Mutating a minibinder against a DUF4252 protein

The target is the DUF4252 domain-containing protein from Owenweeksia hongkongensis.

Target sequence: MKYLFLLITLFTINVAHAQTQEDFDEMGRKVLSMVTDSVPAQTLQFIRRSEYFEVIDKQPISDNQKSILKQKLNVNLSDQHSVVQNSLTGLRETYEVERKEGATFEYHETIYELMDRSVDTYTAKTTYLYKSGKTQTLVSFIYDVAWLGNRFVLIGEIKEDF

Starting binder sequence: RRRRSRDDSEDEAEEELEELEELIESFLEFMDNNDGGDDDEQTKIFRLALRNLLRMAEGERERAERRRRRRRRR

Predicted starting complex, target first:
């Protein structure tokens, strides 16, 4: 029993799980926070370059093949990061004046659609209630995510749904 | 060497993109053939990297082909 409890604990810490509605809601709240937060959040919502390079280094392939993948991926990641950061900057600037004047953003829901099952990617739509003075309006963000077994990561820009 | 230096440069770039696509597809096939079931986080990251690179290479090749088609029209 002692070793069974230890094994269950270790397994629980490191075991992948199927994504749930709660996982989508958590990601939706993070997206809302990234758009509305005046202090930059940690950038843990992306797969970092070092994370990609670590997994490439572990593959049973030649050093030359590893180098080619890293080189091409580095270009791809730089482009992806620029697109995502530019979209966040644009959204934050759009709402900066309203935020400073006391507008609030209340999370409402996140809905999703499967994009590619082979890599567990989804298109998500997060809706929030914008409140400013007596005005209350539902506004939505659309973004693509990948499920890594224990967390979502952003894989594209965040857009307003008009 | 190719007939026109500009067309030759684009042909070489397209060939490199095709070679990259073939390399990525071979990695994806290898991973699918050695699939042990549920992927851990690192395996999911690698699959995502390969899919992203494949999508990028396909897009670059399509743009290069469109440029080639425009130059053939007078």
């Amino acid at each position: 029993m002692k070793y069974l409890f230890l094994l269950i604990t270790l397994f629980t810490i490191n075991v992948a799980h199927a994504q749930t509605q709660e996982d989508f809601d958590e990601m939706g709240r993070k997206v809302l926070s990234m758009v509305t937060d005046s202090v930059p959040a940690q950038t843990l919502q992306f797969i970092r370059r070092s994370e990609y390079f670590e997994v490439i280094d572990k593959q049973p392939i030649s050093d030359n093949q590893k180098s080619i993948l890293k080189q091409k991926l580095n270009v791809n990641l730089s482009d992806q990061h620029s697109v995502v950061q530019n979209s966040l900057t644009g959204l934050r600037e759009t709402y900066e004046v309203e935020r400073k004047e006391g507008a609030t953003f209340e999370y409402h829901e996140t809905i999703y659609e499967l994009m590619d099952r082979s890599v567990d990617t989804y298109t998500a739509k997060t809706t929030y209630l914008y409140k400013s003075g007596k005005t209350q309006t539902l506004v939505s963000f659309i973004y693509d995510v990948a499920w890594l077994g224990n967390r979502f990561v952003l894989i594209g820009e965040i857009k307003e749904d008009f | 060497r190719r007939r026109r230096s500009r067309d030759d440069s684009e042909d070489e770039a397209e060939e490199e993109l095709e070679e990259l696509e073939e390399l990525i597809e071979s990695f994806l096939e290898f991973m699918d053939n050695n699939d042990g079931g549920d992927d851990d986080e690192q395996t999911k990251i690698f699959r995502l990297a390969l899919r992203n690179l494949l999508r990028m290479a396909e897009g670059e090749r399509e743009r290069a082909e469109r440029r080639r088609r425009r130059r053939r029209r007078r």

All structures and binding effects here are computed estimates that would need confirming by experiment.

Can you tell me whether binding gets worse or better when the binder carries F27Y, F46Q and L53F?

Prediction: Worse, most likely, and the starting design stays. Its F27, on the first helix, rests against target I61. On its second helix, F46 touches target V55, I56 and Q59, and L53 touches target K72 and L73. The candidate has no reliable pose, but added polarity or bulk may disturb this largely nonpolar packing.

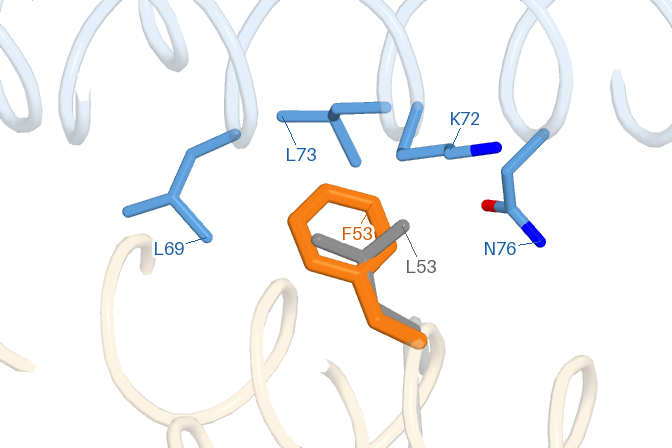
L53F overlaid on the earlier pose near target L69, K72 and L73, with the old side chain gray, the new one orange and target residues blue. Dashes in these pictures mark polar contacts in a single prediction; only those that persist from model to model count as bonds in the text.

Would you expect R51Q to help this binder engage the target?

Prediction: No, engagement seems unaffected, so the mutation is left behind. Binder R51, on the second helix, hydrogen-bonds to target S118 and lies against V119. Glutamine keeps the V119 contact and bonds to target D116 instead, suggesting that a positive charge is dispensable here.

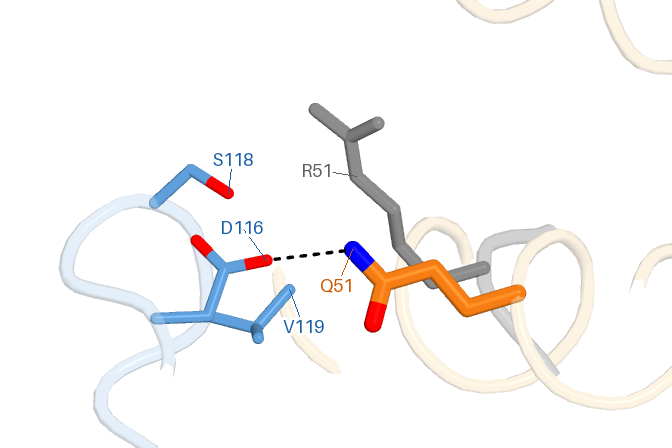
R51Q beside target D116, S118 and V119.

Would ordering I45M give me a better binder than I have now?

Prediction: No, a worse binder. Binder I45 sits on the second helix among target I47, Y52, V55 and L148. Methionine is also hydrophobic, but yields no dependable pose. Its flexible, unbranched chain may fill this pocket less well.

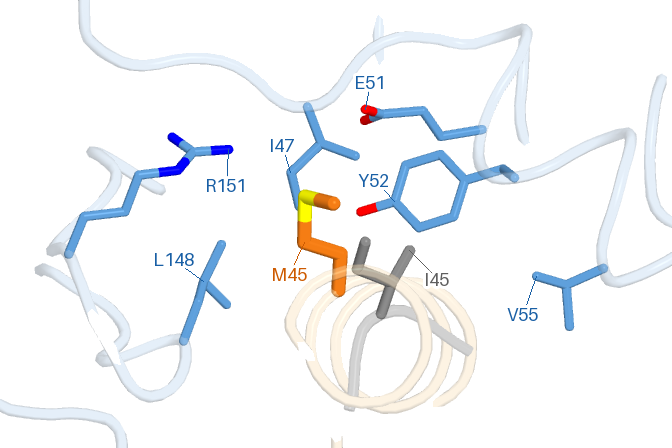
I45M among target I47, Y52, V55 and L148.

Is binding preserved with R47P, N52Q and M56R?

Prediction: Yes, essentially preserved, and none is adopted. All lie on the binder's second helix. P47 touches target V119 as arginine did. Q52 hydrogen-bonds to target Y52, which asparagine only grazed, and R56 keeps methionine's contact with target N76 while adding a salt bridge to D79. A lost hydrogen bond from binder E41 to target N150, or strain from proline, may offset these gains.

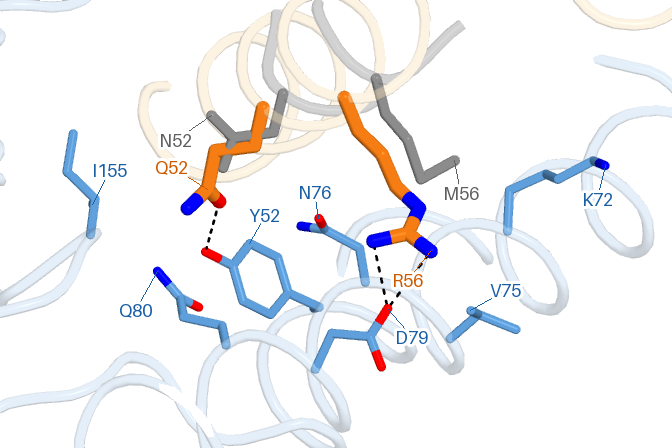
M56R and N52Q near target Y52, N76 and D79.

Does binding get worse or better with Q42H, R47D and L48E?

Prediction: Much worse, most likely. In the starting design, Q42 touches target V55 and hydrogen-bonds to K58, while binder R47 and L48 flank target V119, with L48 also reaching A146. The candidate cannot be placed with confidence. Acids may be unwelcome on this nonpolar patch, particularly near target D116 and D120, though histidine could also contribute.

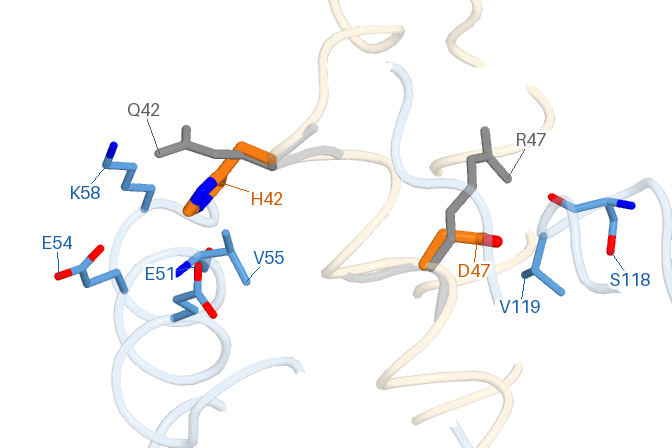
Q42H and R47D overlaid on the earlier pose near target V55, K58 and V119.

Would you expect E41Q, R51F and L53F to help engagement?

Prediction: No, they should hinder it. Binder E41, early in the second helix, touches target L148, hydrogen-bonds to N150 and pairs with R151, despite lying near acidic E51. Glutamine cannot form that salt bridge, F51 cannot hydrogen-bond to target S118, and F53 may crowd target K72 and L73. With the pose uncertain, the cause stays open.

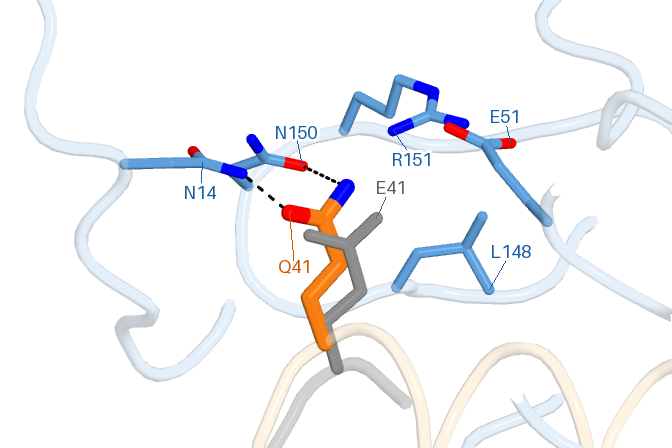
E41Q near target E51, L148, N150 and R151.

Would ordering L20D, I24W and K44W give me a better binder?

Prediction: No, a far worse one. On the binder's first helix, L20 leans on target K72 and I24 just brushes L69. On the second, K44 pairs with target D120 and touches L148. No trustworthy pose emerges, plausibly because the mutations remove a hydrophobic contact and a salt bridge while introducing bulky rings.

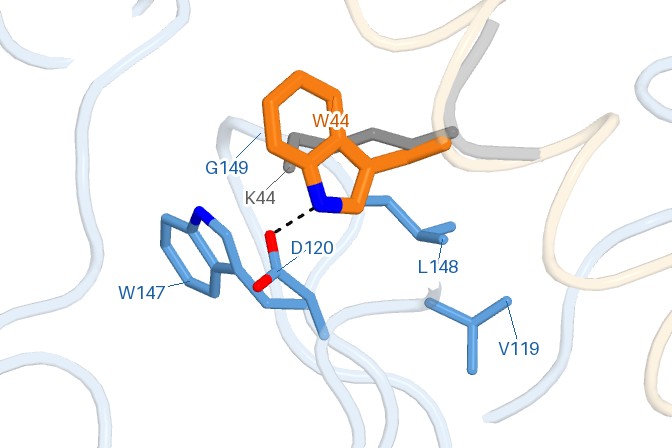
K44W beside target D120, W147 and L148.

Is binding preserved with Q42Y, L48Y and N52L?

Prediction: No, it's reduced. Tyrosines replace the binder's Q42, beside target V55 and K58, and its L48, against target V119 and A146. Leucine replaces N52, which skims target Y52, N76 and Q80. The rings may be too large, but the candidate's placement is too uncertain to tell.

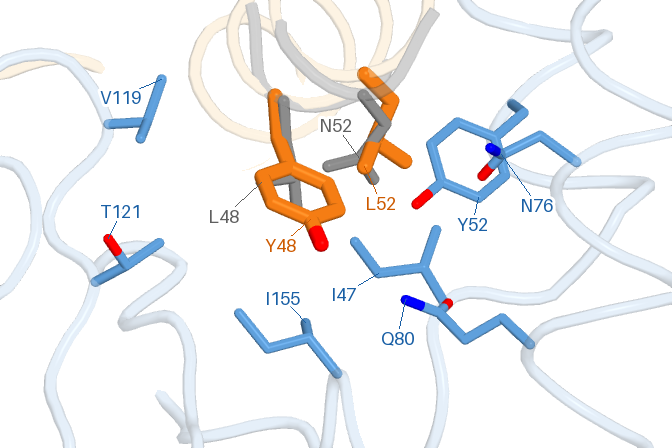
L48Y and N52L near target Y52, N76, Q80 and V119.

Can you tell me whether binding gets worse or better with E41Y, I45Y and M56S?

Prediction: Most likely neither, so the starting design stays. The binder shifts on the target. Its Y41 gives up the salt bridge to target R151 and lies along D120, W147, L148 and G149. Its Y45 keeps target I47 and L148, trades Y52 and V55 for A146 and V153, and hydrogen-bonds to Q80. Its S56 hardly reaches target N76, and Q42 loses its bond to target K58. A large ring can apparently fit at position 45 in this rearranged interface.

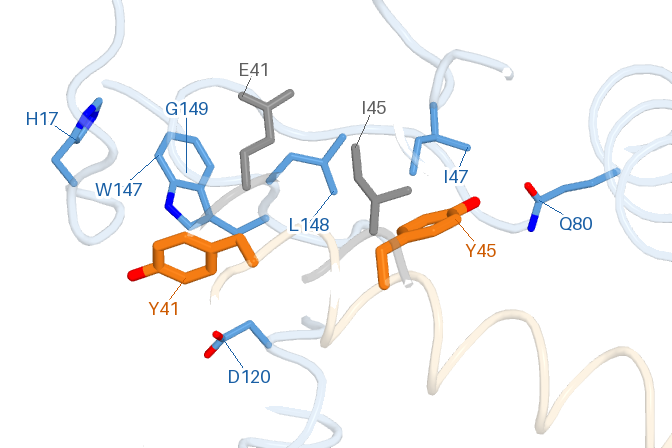
I45Y and E41Y near target I47, Q80, D120, W147 and L148.

Would you expect I45G, R47A and R51Q to help this binder?

Prediction: No, they should hinder it greatly, and no clear pose is found. Glycine empties the hydrophobic pocket that binder I45 fills and tends to destabilize helices, while alanine offers target V119 less surface than arginine. R51Q was neutral alone, so suspicion falls on the other mutations.

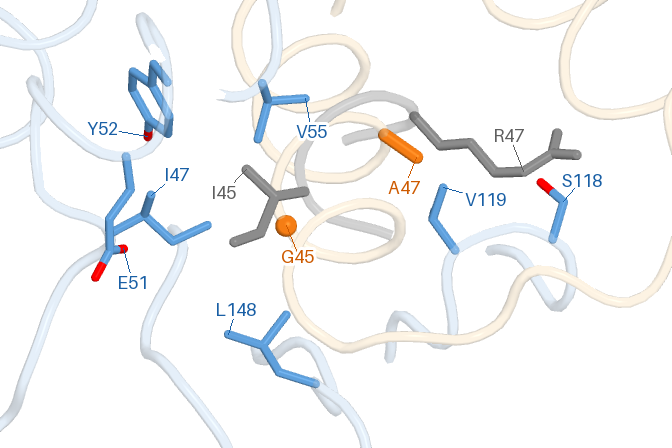
I45G and R47A near target I47, Y52, V55, V119 and L148.

Would ordering L53M give me a better binder?

Prediction: No, a worse binder. Binder L53 nestles against target L73 and the long side chain of K72. Methionine keeps the hydrophobic character, yet leaves the pose in doubt. Both candidates containing L53F also fared worse, so leucine's compact, branched shape may matter.

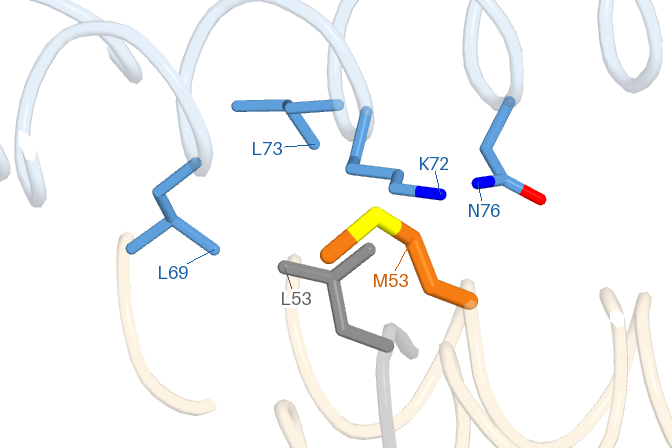
L53M beside target L69, K72, L73 and N76.

Is binding preserved in the E41R variant?

Prediction: No, it's reduced. Arginine puts a positive charge where the binder's glutamate paired with target R151. Repulsion is a reasonable inference, though there is no settled pose to support it.

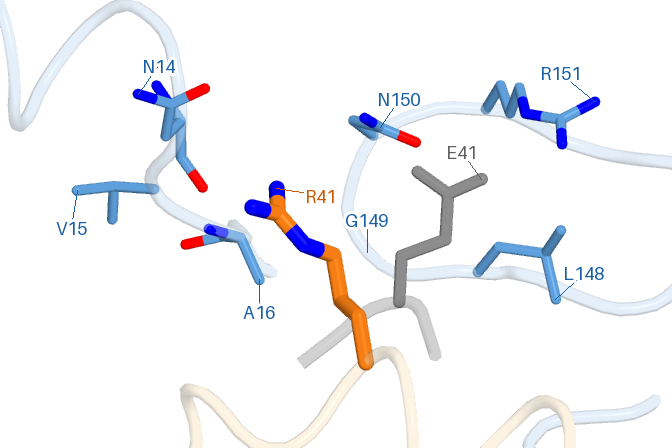
E41R overlaid on the earlier pose near target L148, N150 and R151.

Does binding get worse or better with Q42D?

Prediction: Better, most likely, and this becomes the best design so far. Binder D42 keeps glutamine's contact with target V55 and turns the hydrogen bond to target K58 into a salt bridge. A short acid appears well matched to that lysine.

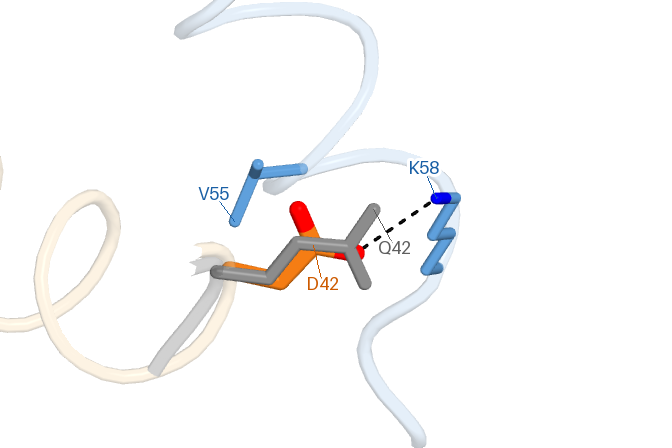
Q42D beside target V55 and K58.

Would you expect adding E41V to help engagement?

Prediction: No, engagement seems unaffected, so E41 stays. Valine still touches target L148, giving up both the attraction to R151 and the repulsion from E51, which may roughly cancel. Binder I45 and L48 also lose contact with target I47 and A146, respectively.

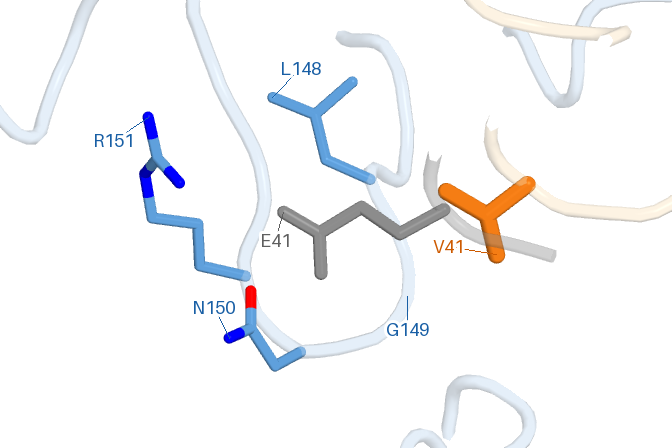
E41V near target L148, N150 and R151.

Would ordering R47F, A49F and N52A on top of Q42D give me a better binder?

Prediction: No, a much worse binder, with no convincing pose. Binder A49 is tucked against target Y52 and L73, where phenylalanine may not fit. Alanine also removes the hydrogen bond that binder N52 now makes to target Y52, and F47 changes the surface facing target V119. Their separate effects are unknown.

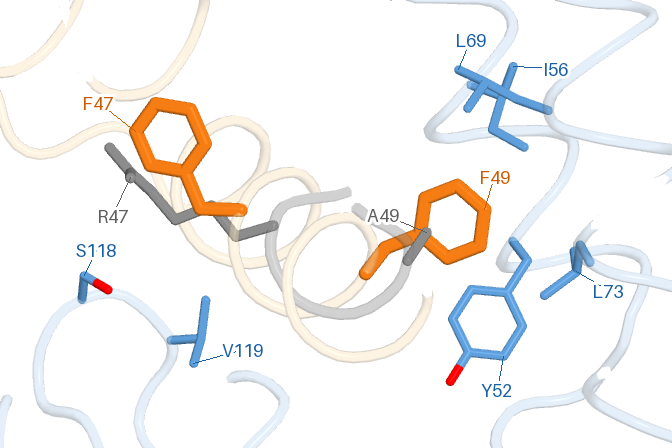
A49F and R47F near target Y52, L73 and V119.

Is binding preserved when D39K, F46Y and A64I are added?

Prediction: Preserved and greatly improved, making this the best design so far. In the binder's loop, K39 hydrogen-bonds to the backbone of target R117, whereas aspartate had no stable partner. Y46 keeps phenylalanine's contacts with target V55, I56 and Q59 but loses L69. Position 64, farther along the second helix, makes no lasting target contact either way. Binder F30 now meets target P60, and binder K44 bonds to the backbone of target W147. These additions may explain the gain, but no single mutation can be credited.

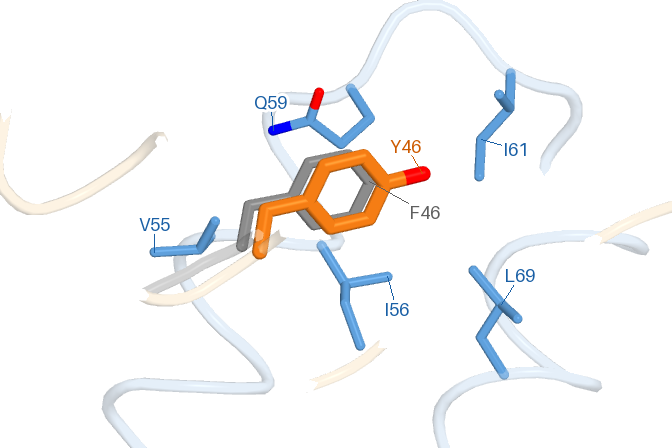
F46Y among target V55, I56, Q59 and L69.

Can you tell me whether binding gets worse or better after adding F30W, D42S and R47G?

Prediction: Worse, most likely, so none is kept. On the binder's first helix, W30 loses phenylalanine's contact with target P60, and F27 leaves target I61, Q65 and L69. Binder S42 forfeits the salt bridge to target K58, and G47 scarcely reaches target V119. New contacts from binder L20, M31 and D35 apparently fail to compensate.

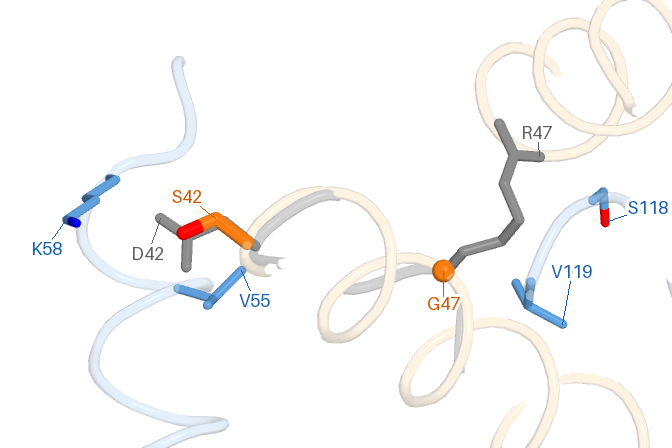
D42S and R47G near target V55, K58 and V119.

The best design overall carries D39K, Q42D, F46Y and A64I. It is predicted to bind far better than the start, with a confidently modelled interface.

Final binder sequence: RRRRSRDDSEDEAEEELEELEELIESFLEFMDNNDGGDKDEDTKIYRLALRNLLRMAEGERERIERRRRRRRRR

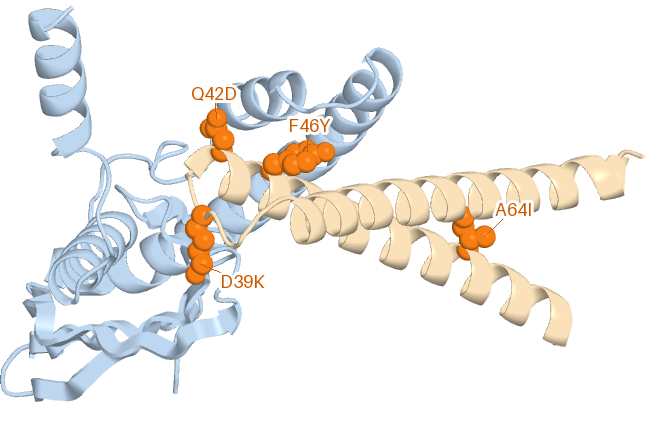
The final complex, with the target pale blue, the binder pale orange and side chains that differ from the start as orange spheres.

What does this target want from a binder?

The predictions favor a closely fitted hydrophobic core on the second helix: isoleucine at 45 in the pocket of target I47, Y52, V55 and L148, an aromatic at 46 over target V55 and I56, leucine at 48 against target V119, a small residue at 49, and leucine at 53 against target L69, K72 and L73. Binder L20, L23, F27 and F30 extend the packing from the first helix. The evidence is most direct at 45 and 53, where even methionine is unfavorable.

Around that core, the predictions favor aspartate at 42 facing target K58. The best design also has lysines at 39 and 44, reaching the target's R117 backbone and D120, though neither was tested alone. Binder positions 41, 51 and 56 tolerate some variety, but arginine at 41, near target R151, is best avoided. Judging from combined mutations only, so are glycine at 45 or 47, acids against target V119, and large rings at 48, 49 or 53.